The binder covers a patch on a MarR family transcriptional regulator that is made of helices and the loops between them. One side offers small alanine and threonine side chains among scattered charges, while the other presents a positively charged cluster of lysine and arginines.

Target sequence: MTDDGDRIAHLQDEWRRERPDLDPSPQGVIGRLHRVALLLTDRLTAVYAEYGLTEGDFDVLATLRRAGKPYERLAGELADHTLVTTGGLTKRVDRLEARGLVERRAEASDARRRLVRLTPEGKRLIDEAFTAHLANEHRLLDALGPEDTAALEPILTRWLALLDE

Starting binder, a 71-residue minibinder: SAKEILSKLLDELEAFYAAIFKTLKELIAKTEDPEEKEELERQLRRAARNYSQAENAIYDAYDIVEELEKQ

Backbone model:
Amino acid sequence: MTDDGDRIAHLQDEWRRERPDLDPSPQGVIGRLHRVALLLTDRLTAVYAEYGLTEGDFDVLATLRRAGKPYERLAGELADHTLVTTGGLTKRVDRLEARGLVERRAEASDARRRLVRLTPEGKRLIDEAFTAHLANEHRLLDALGPEDTAALEPILTRWLALLDE
Amino acid sequence: SAKEILSKLLDELEAFYAAIFKTLKELIAKTEDPEEKEELERQLRRAARNYSQAENAIYDAYDIVEELEKQ
Repeated sequence: MTDDGDRIAHLQDEWRRERPDLDPSPQGVIGRLHRVALLLTDRLTAVYAEYGLTEGDFDVLATLRRAGKPYERLAGELADHTLVTTGGLTKRVDRLEARGLVERRAEASDARRRLVRLTPEGKRLIDEAFTAHLANEHRLLDALGPEDTAALEPILTRWLALLDE
Repeated sequence: SAKEILSKLLDELEAFYAAIFKTLKELIAKTEDPEEKEELERQLRRAARNYSQAENAIYDAYDIVEELEKQ
């Protein structure tokens, strides 16, 4: 039997006993969201790993793929377009290039500006990985259900905007 | 140099986790007990997350090192 099968509820009860002067109610939202994020990250990175990609690798390759043909972006602007990866992009691109997944090119209009572009193998890999990634995400949201998904998305959108300030 | 150290850490981290993934996948394939198999699969998912997070931290440190080396 699991009367307190929710770890966050149990932690809140302990704090109510130890610090009755404080209100632990924020943990109900923030603690659960943090836990969900960790569990989702486990499930997402496991899919990337099946294709020999880390989260950061996937993020960079997907960023180039989303740019449209010829699947390239200015090296200095990559961080503006990645979802989660912000640092060390020059070195990450070096290592992706060594794997034959991306290549650097000089911009035609200004040779001092560097472009990063998917190779044919890089495009093939990210197309396969992204297909598996979305299938997995659909399965995860199917478990939550369409009504709860529709309710959650605008709340997250608003909260992201508040935190990005 | 600090950049050479970070590059070596990335290489070693990749090699270590490649070995971890291989070992866990082999154990999962050999394990018949459903509860033990499920626990191994949880461990594999967690290892994938840990690898992603560790390498990202090393890449972030690259930017710091590059700034310091401009001094």

The binder's second helix runs across the patch, from target T41 and D42, past T54, to K91, R92 and R95, and its first helix adds contacts alongside. Each round makes one swap in the baseline, the best design so far. All the structures and binding changes here come from computation, and none from measurement.

## Round 1: Y59N

Binder Y59, on the second helix, rests against target G88, K91, R92 and R95 and hydrogen-bonds to R95. Swapping it for asparagine is predicted to destabilize the complex greatly. N59 reaches only target G88, which binder D63 now touches too. The short amide probably cannot replace a ring lying against the long stems of lysine and arginine.

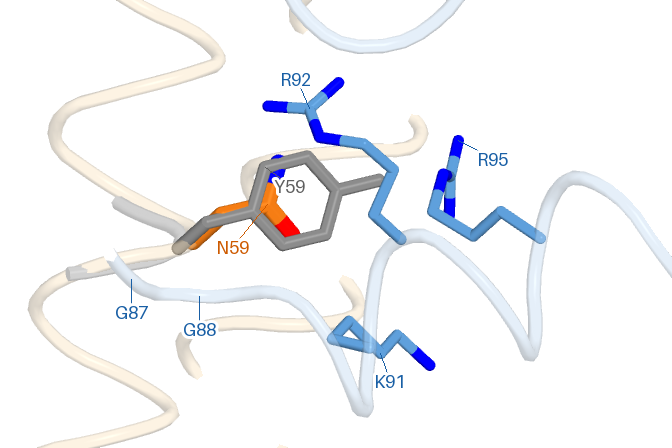
Y59N near target G88, K91, R92 and R95, with the old side chain in gray, the new one in orange and the target's residues in blue. Dashes in these pictures mark polar contacts in a single prediction; the discussion ignores those that don't recur across predictions.

## Round 2: Y59E

Glutamate now takes the place of the same tyrosine, facing the target's positive cluster. It comes out far behind in the prediction, and the variant has no reliable modelled pose. A complementary charge seems to be a poor substitute for the ring and its hydroxyl.

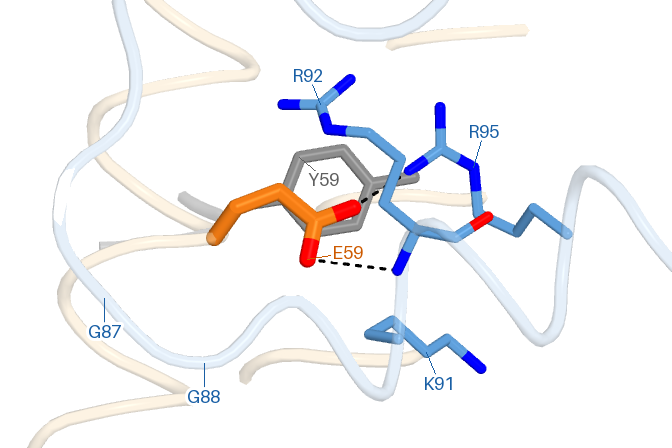
Y59E beside target G88, K91, R92 and R95.

## Round 3: A48G

Binder A48 tucks its methyl group against target T45 and A46. Trimming it to glycine is computed to be unfavorable. G48 only grazes target T45, so lost packing is a likely cause, and glycine's flexibility may also weaken the helix.

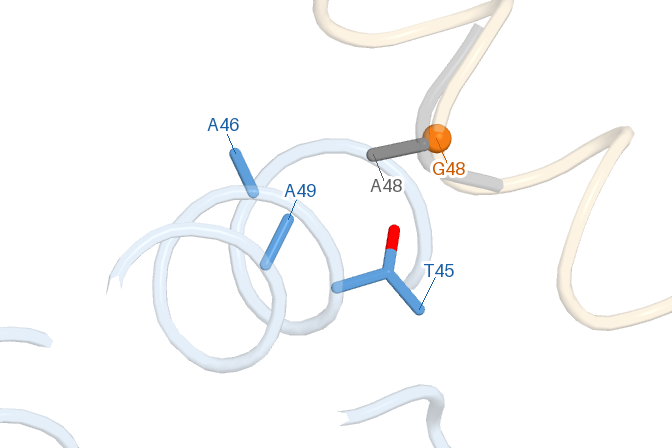
A48G next to target T45, A46 and A49.

## Round 4: E55K

Binder E55 lies against target T54, hydrogen-bonds to it and forms a salt bridge with target R92, though it also sits near the like-charged target D57. With lysine here, the design falls far behind in the prediction. Its placement on the target is uncertain, but a reasonable inference is that any attraction to D57 cannot make up for turning the R92 salt bridge into a repulsion.

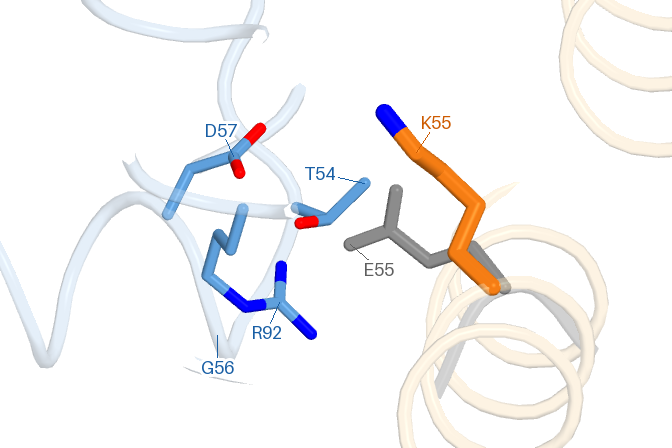
E55K among target T54, D57 and R92.

## Round 5: Y51W

Binder Y51, midway along the second helix, touches only target T54. The swap to tryptophan is predicted to stabilize the complex. W51 keeps that contact and spreads over target A49, G52 and L53, where a helix gives way to a loop. Small residues and exposed backbone plausibly suit the broader ring. W51 joins the baseline.

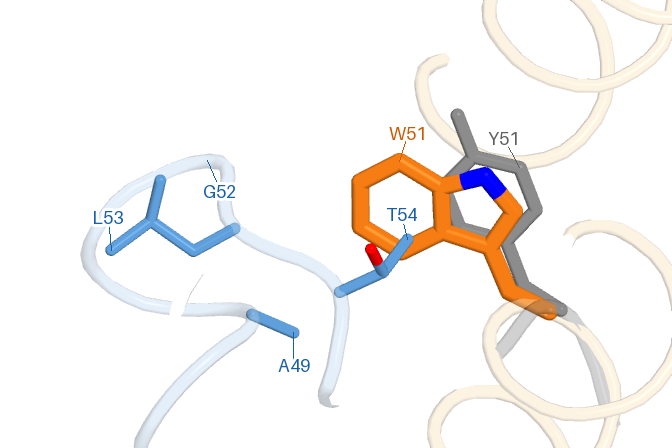
Y51W with target A49, G52, L53 and T54.

## Round 6: Y59K

In the updated baseline, binder Y59 still leans on target K91, R92 and R95 and hydrogen-bonds to R95. Lysine in its place is computed to be highly unfavorable, and no dependable pose emerges. Charge repulsion may contribute, but neutral and negative replacements also fare badly, which points to loss of the tyrosine as the shared problem.

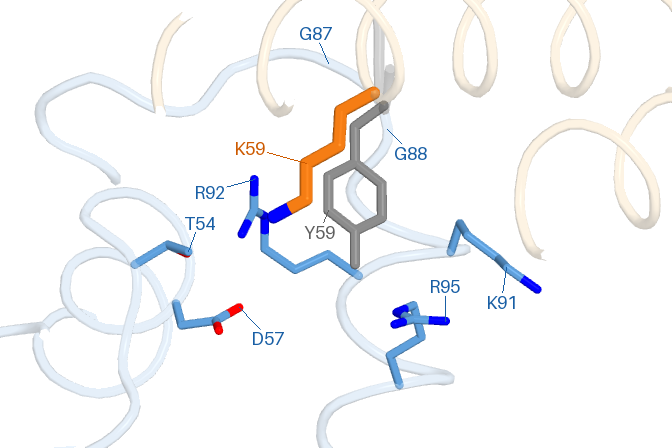
Y59K laid onto the earlier design's pose, near target K91, R92 and R95.

## Round 7: L44Y

Binder L44, early in the second helix, makes no consistent contact with the target. Tyrosine at this position comes out ahead in the prediction. Its ring settles against target A46 and A49, and it hydrogen-bonds to target E50. The longer side chain apparently bridges a gap, covering small nonpolar residues while offering a hydroxyl to the acid. Y44 is carried forward with W51.

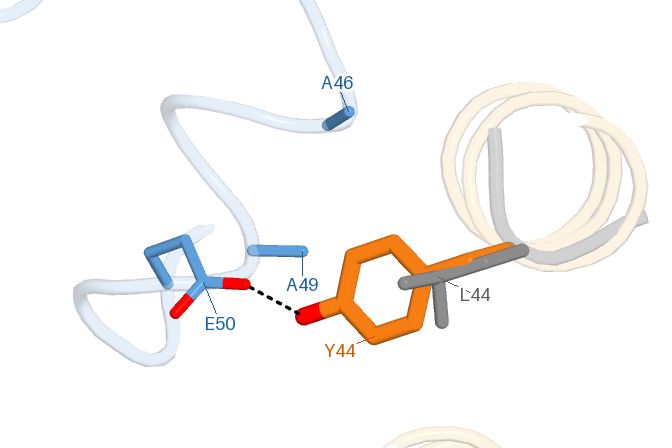
L44Y alongside target A46, A49 and E50.

## Round 8: A48N

Binder A48, nestled against target T45 and A46, becomes asparagine. The computed effect is strongly unfavorable. N48 still touches both residues, but binder F21 loses target A49, and binder Y44 and R45 lose target A46. The larger, polar side chain probably props the surfaces apart. Taken with the glycine result, this suggests a space that just fits a methyl group.

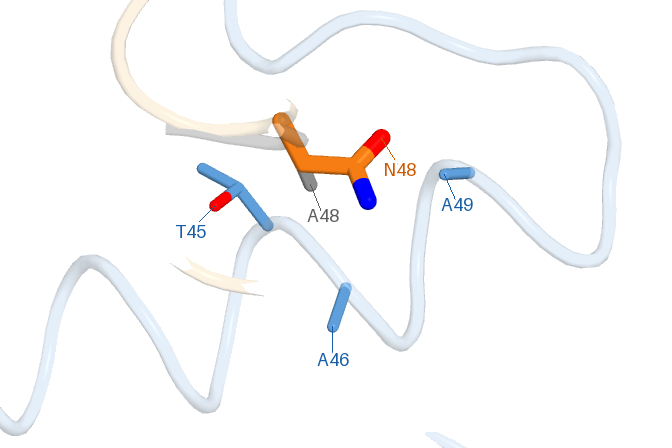
A48N facing target T45, A46 and A49.

## Round 9: E55W

Tryptophan replaces binder E55, the partner of target T54 and R92. This swap is predicted to destabilize the complex severely. W55 touches target T54 and R95, but the glutamate's hydrogen bond and salt bridge are gone, as is the hydrogen bond from binder Y59 to target R95. The ring seems to give up polar pairing while disturbing a neighbor.

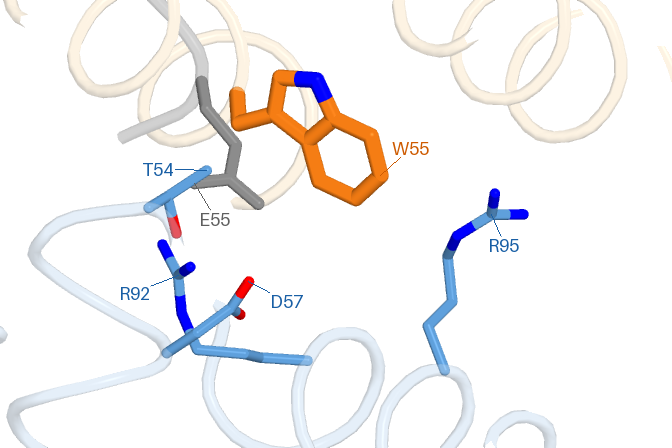
W in place of binder E55, with target T54, D57, R92 and R95.

## Round 10: N56D

Binder N56 only brushes target T85 and R92. Changing it to aspartate leaves the design about level in the prediction. D56 gains a salt bridge with target R92 but also sits near the target's negatively charged E55, so attraction and repulsion may cancel. The baseline keeps N56.

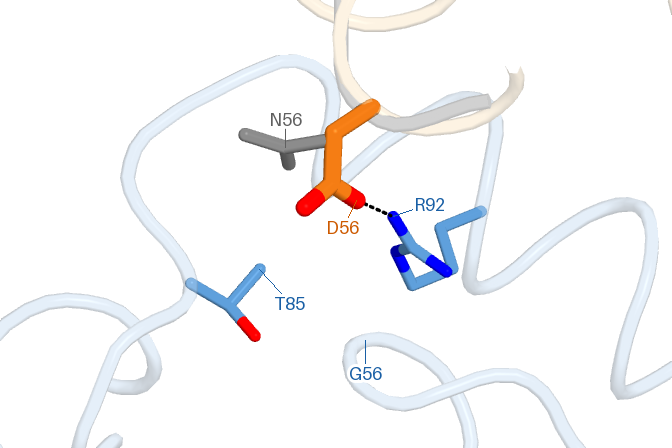
N56D near target T85 and R92.

## Round 11: R45N

Binder R45 lies across target D42, R43 and A46, with its positive charge close to that of R43. Asparagine is computed to be roughly neutral here. N45 still meets target D42 and A46, and it sheds both the contact with R43 and the repulsion from it, perhaps an even trade. R45 stays.

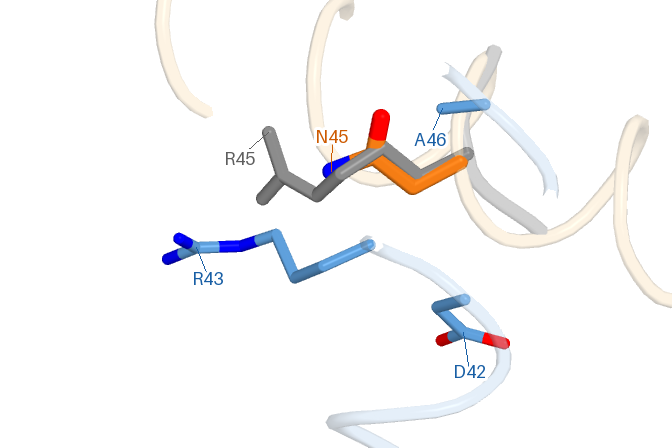
R45N beside target D42, R43 and A46.

## Round 12: R46I

Binder R46 makes only glancing contact with target D42. Swapping in isoleucine has little effect on the predicted stability of the complex. I46 is just as loosely engaged with D42, which suggests that this position is too peripheral for its chemistry to matter much. The baseline is unchanged.

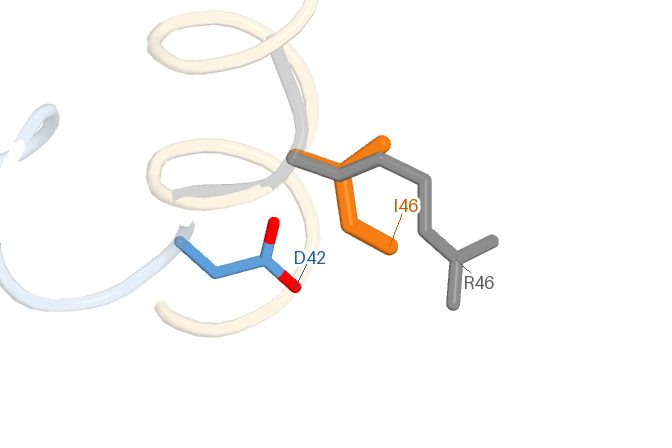
R46I and target D42.

## Round 13: Y44K

Binder Y44 covers target A46 and A49 and hydrogen-bonds to target E50. With lysine instead, the design comes out behind in the prediction. K44 forms a salt bridge with E50, but the packing on the alanines disappears, and binder K25 loses its own salt bridge to E50. The swap seems to exchange one ion pair for another at the cost of the ring.

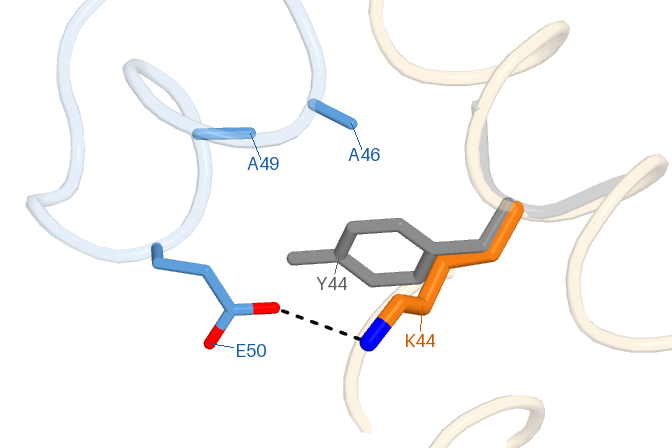
Y44K near target A46, A49 and E50.

## Round 14: E14K

On the binder's first helix, E14 forms a salt bridge with target R95. Reversing its charge with lysine is predicted to destabilize the complex sharply. The variant cannot be placed with confidence, so the explanation rests on chemistry: a positive group is probably repelled where an acid was attracted.

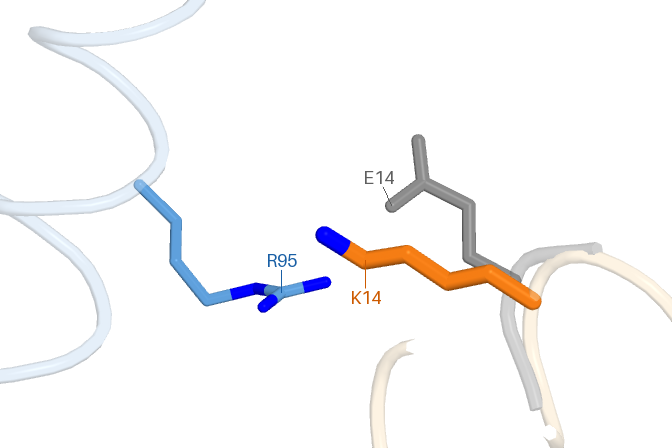
E14K laid onto the earlier design's pose, with target R95.

## Round 15: S52Y

Binder S52 sits against the target's E55 and hydrogen-bonds to its backbone. Tyrosine here is computed to be very unfavorable. Y52 touches target T54 and E55, but the backbone hydrogen bond is lost, along with the one between binder Y59 and target R95. Serine's hydroxyl lies close to the helix, and the much larger ring likely prevents such a close approach.

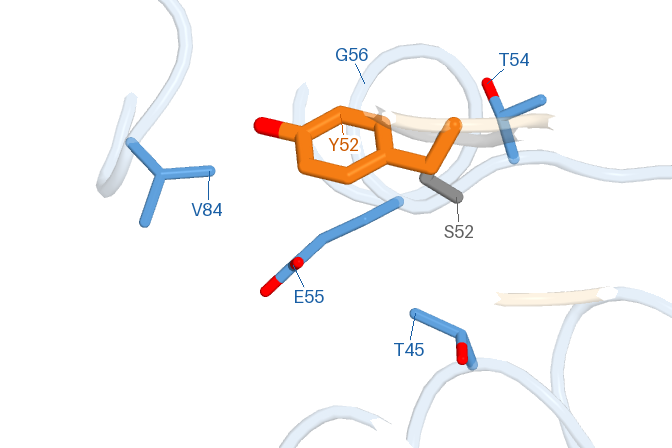
S52Y with target T45, T54 and E55.

## Round 16: E55V

Binder E55, with its hydrogen bond to target T54 and salt bridge to target R92, becomes valine. The design comes out behind in the prediction, though by less than with lysine or tryptophan. V55 still rests on T54 but makes neither polar interaction, and binder Y59 again loses its hydrogen bond to target R95. Every replacement tried removes the carboxylate, and valine may cost least because it adds neither bulk nor positive charge.

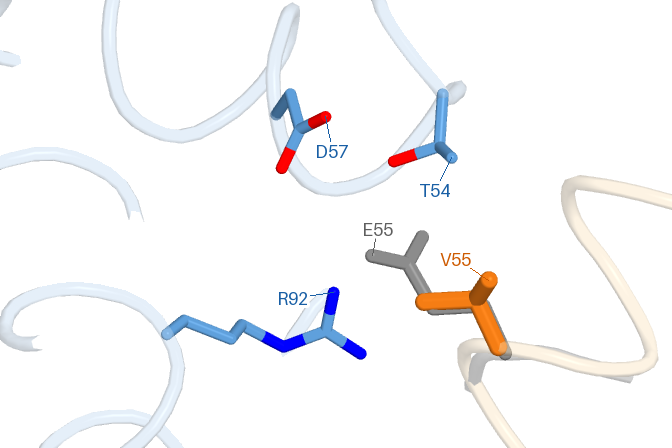
E55V among target T54, D57 and R92.

## Round 17: D60S

Binder D60 just skims target G87 in a loop. The swap to serine is computed to make essentially no difference. S60 skims the same glycine, so neither side chain appears to contribute much, and D60 is retained.

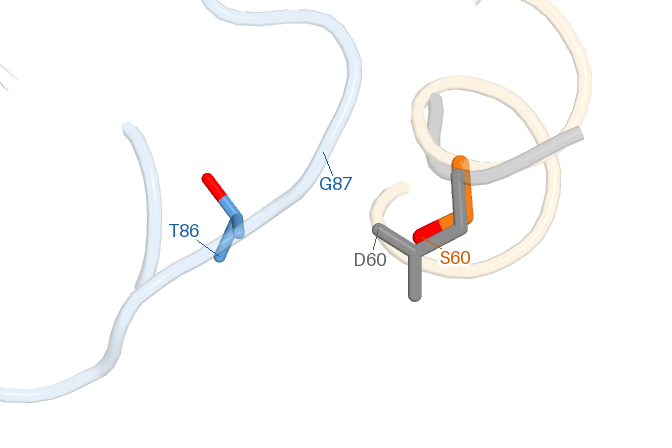
D60S near target T86 and G87.

## What this target wants

The best design carries Y51W and L44Y. It comes out far ahead of the start in the prediction, with a confidently modelled interface.

Final binder: SAKEILSKLLDELEAFYAAIFKTLKELIAKTEDPEEKEELERQYRRAARNWSQAENAIYDAYDIVEELEKQ

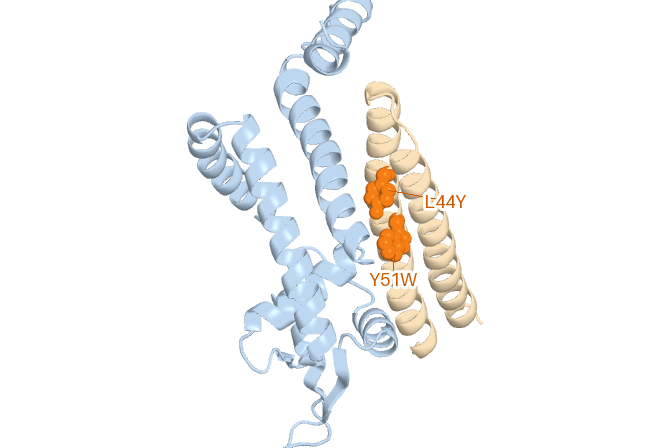
The whole final complex, with the target in pale blue, the binder in pale orange and the side chains that differ from the start as orange spheres.

The predictions favor aromatic rings at particular places along the binder's second helix. Position 44 suits a tyrosine that covers target A46 and A49 and reaches E50. Position 51 suits a tryptophan spread over target A49 through T54. Position 59 does best with a tyrosine lying against target K91, R92 and R95.

The predictions also favor acids facing the target's arginines, with binder E55 paired to R92 and binder E14 to R95. Where the surfaces come close, they prefer small side chains: alanine at binder position 48, against target T45 and A46, and serine at 52, bonded to the backbone of target E55. Binder L10, D11, F21, K25, R49, Y62 and D63 also make modelled contacts, but their importance is untested. Binder positions 45, 46, 56 and 60 each tolerate the one swap tried.

The changes to avoid, by these predictions, are positive charge facing the target's lysine and arginine cluster, extra bulk at binder positions 48, 52 or 55, glycine at 48, and any loss of the acid at 55 or the rings at 44 and 59. On this surface, a new salt bridge alone is no assurance of better predicted binding.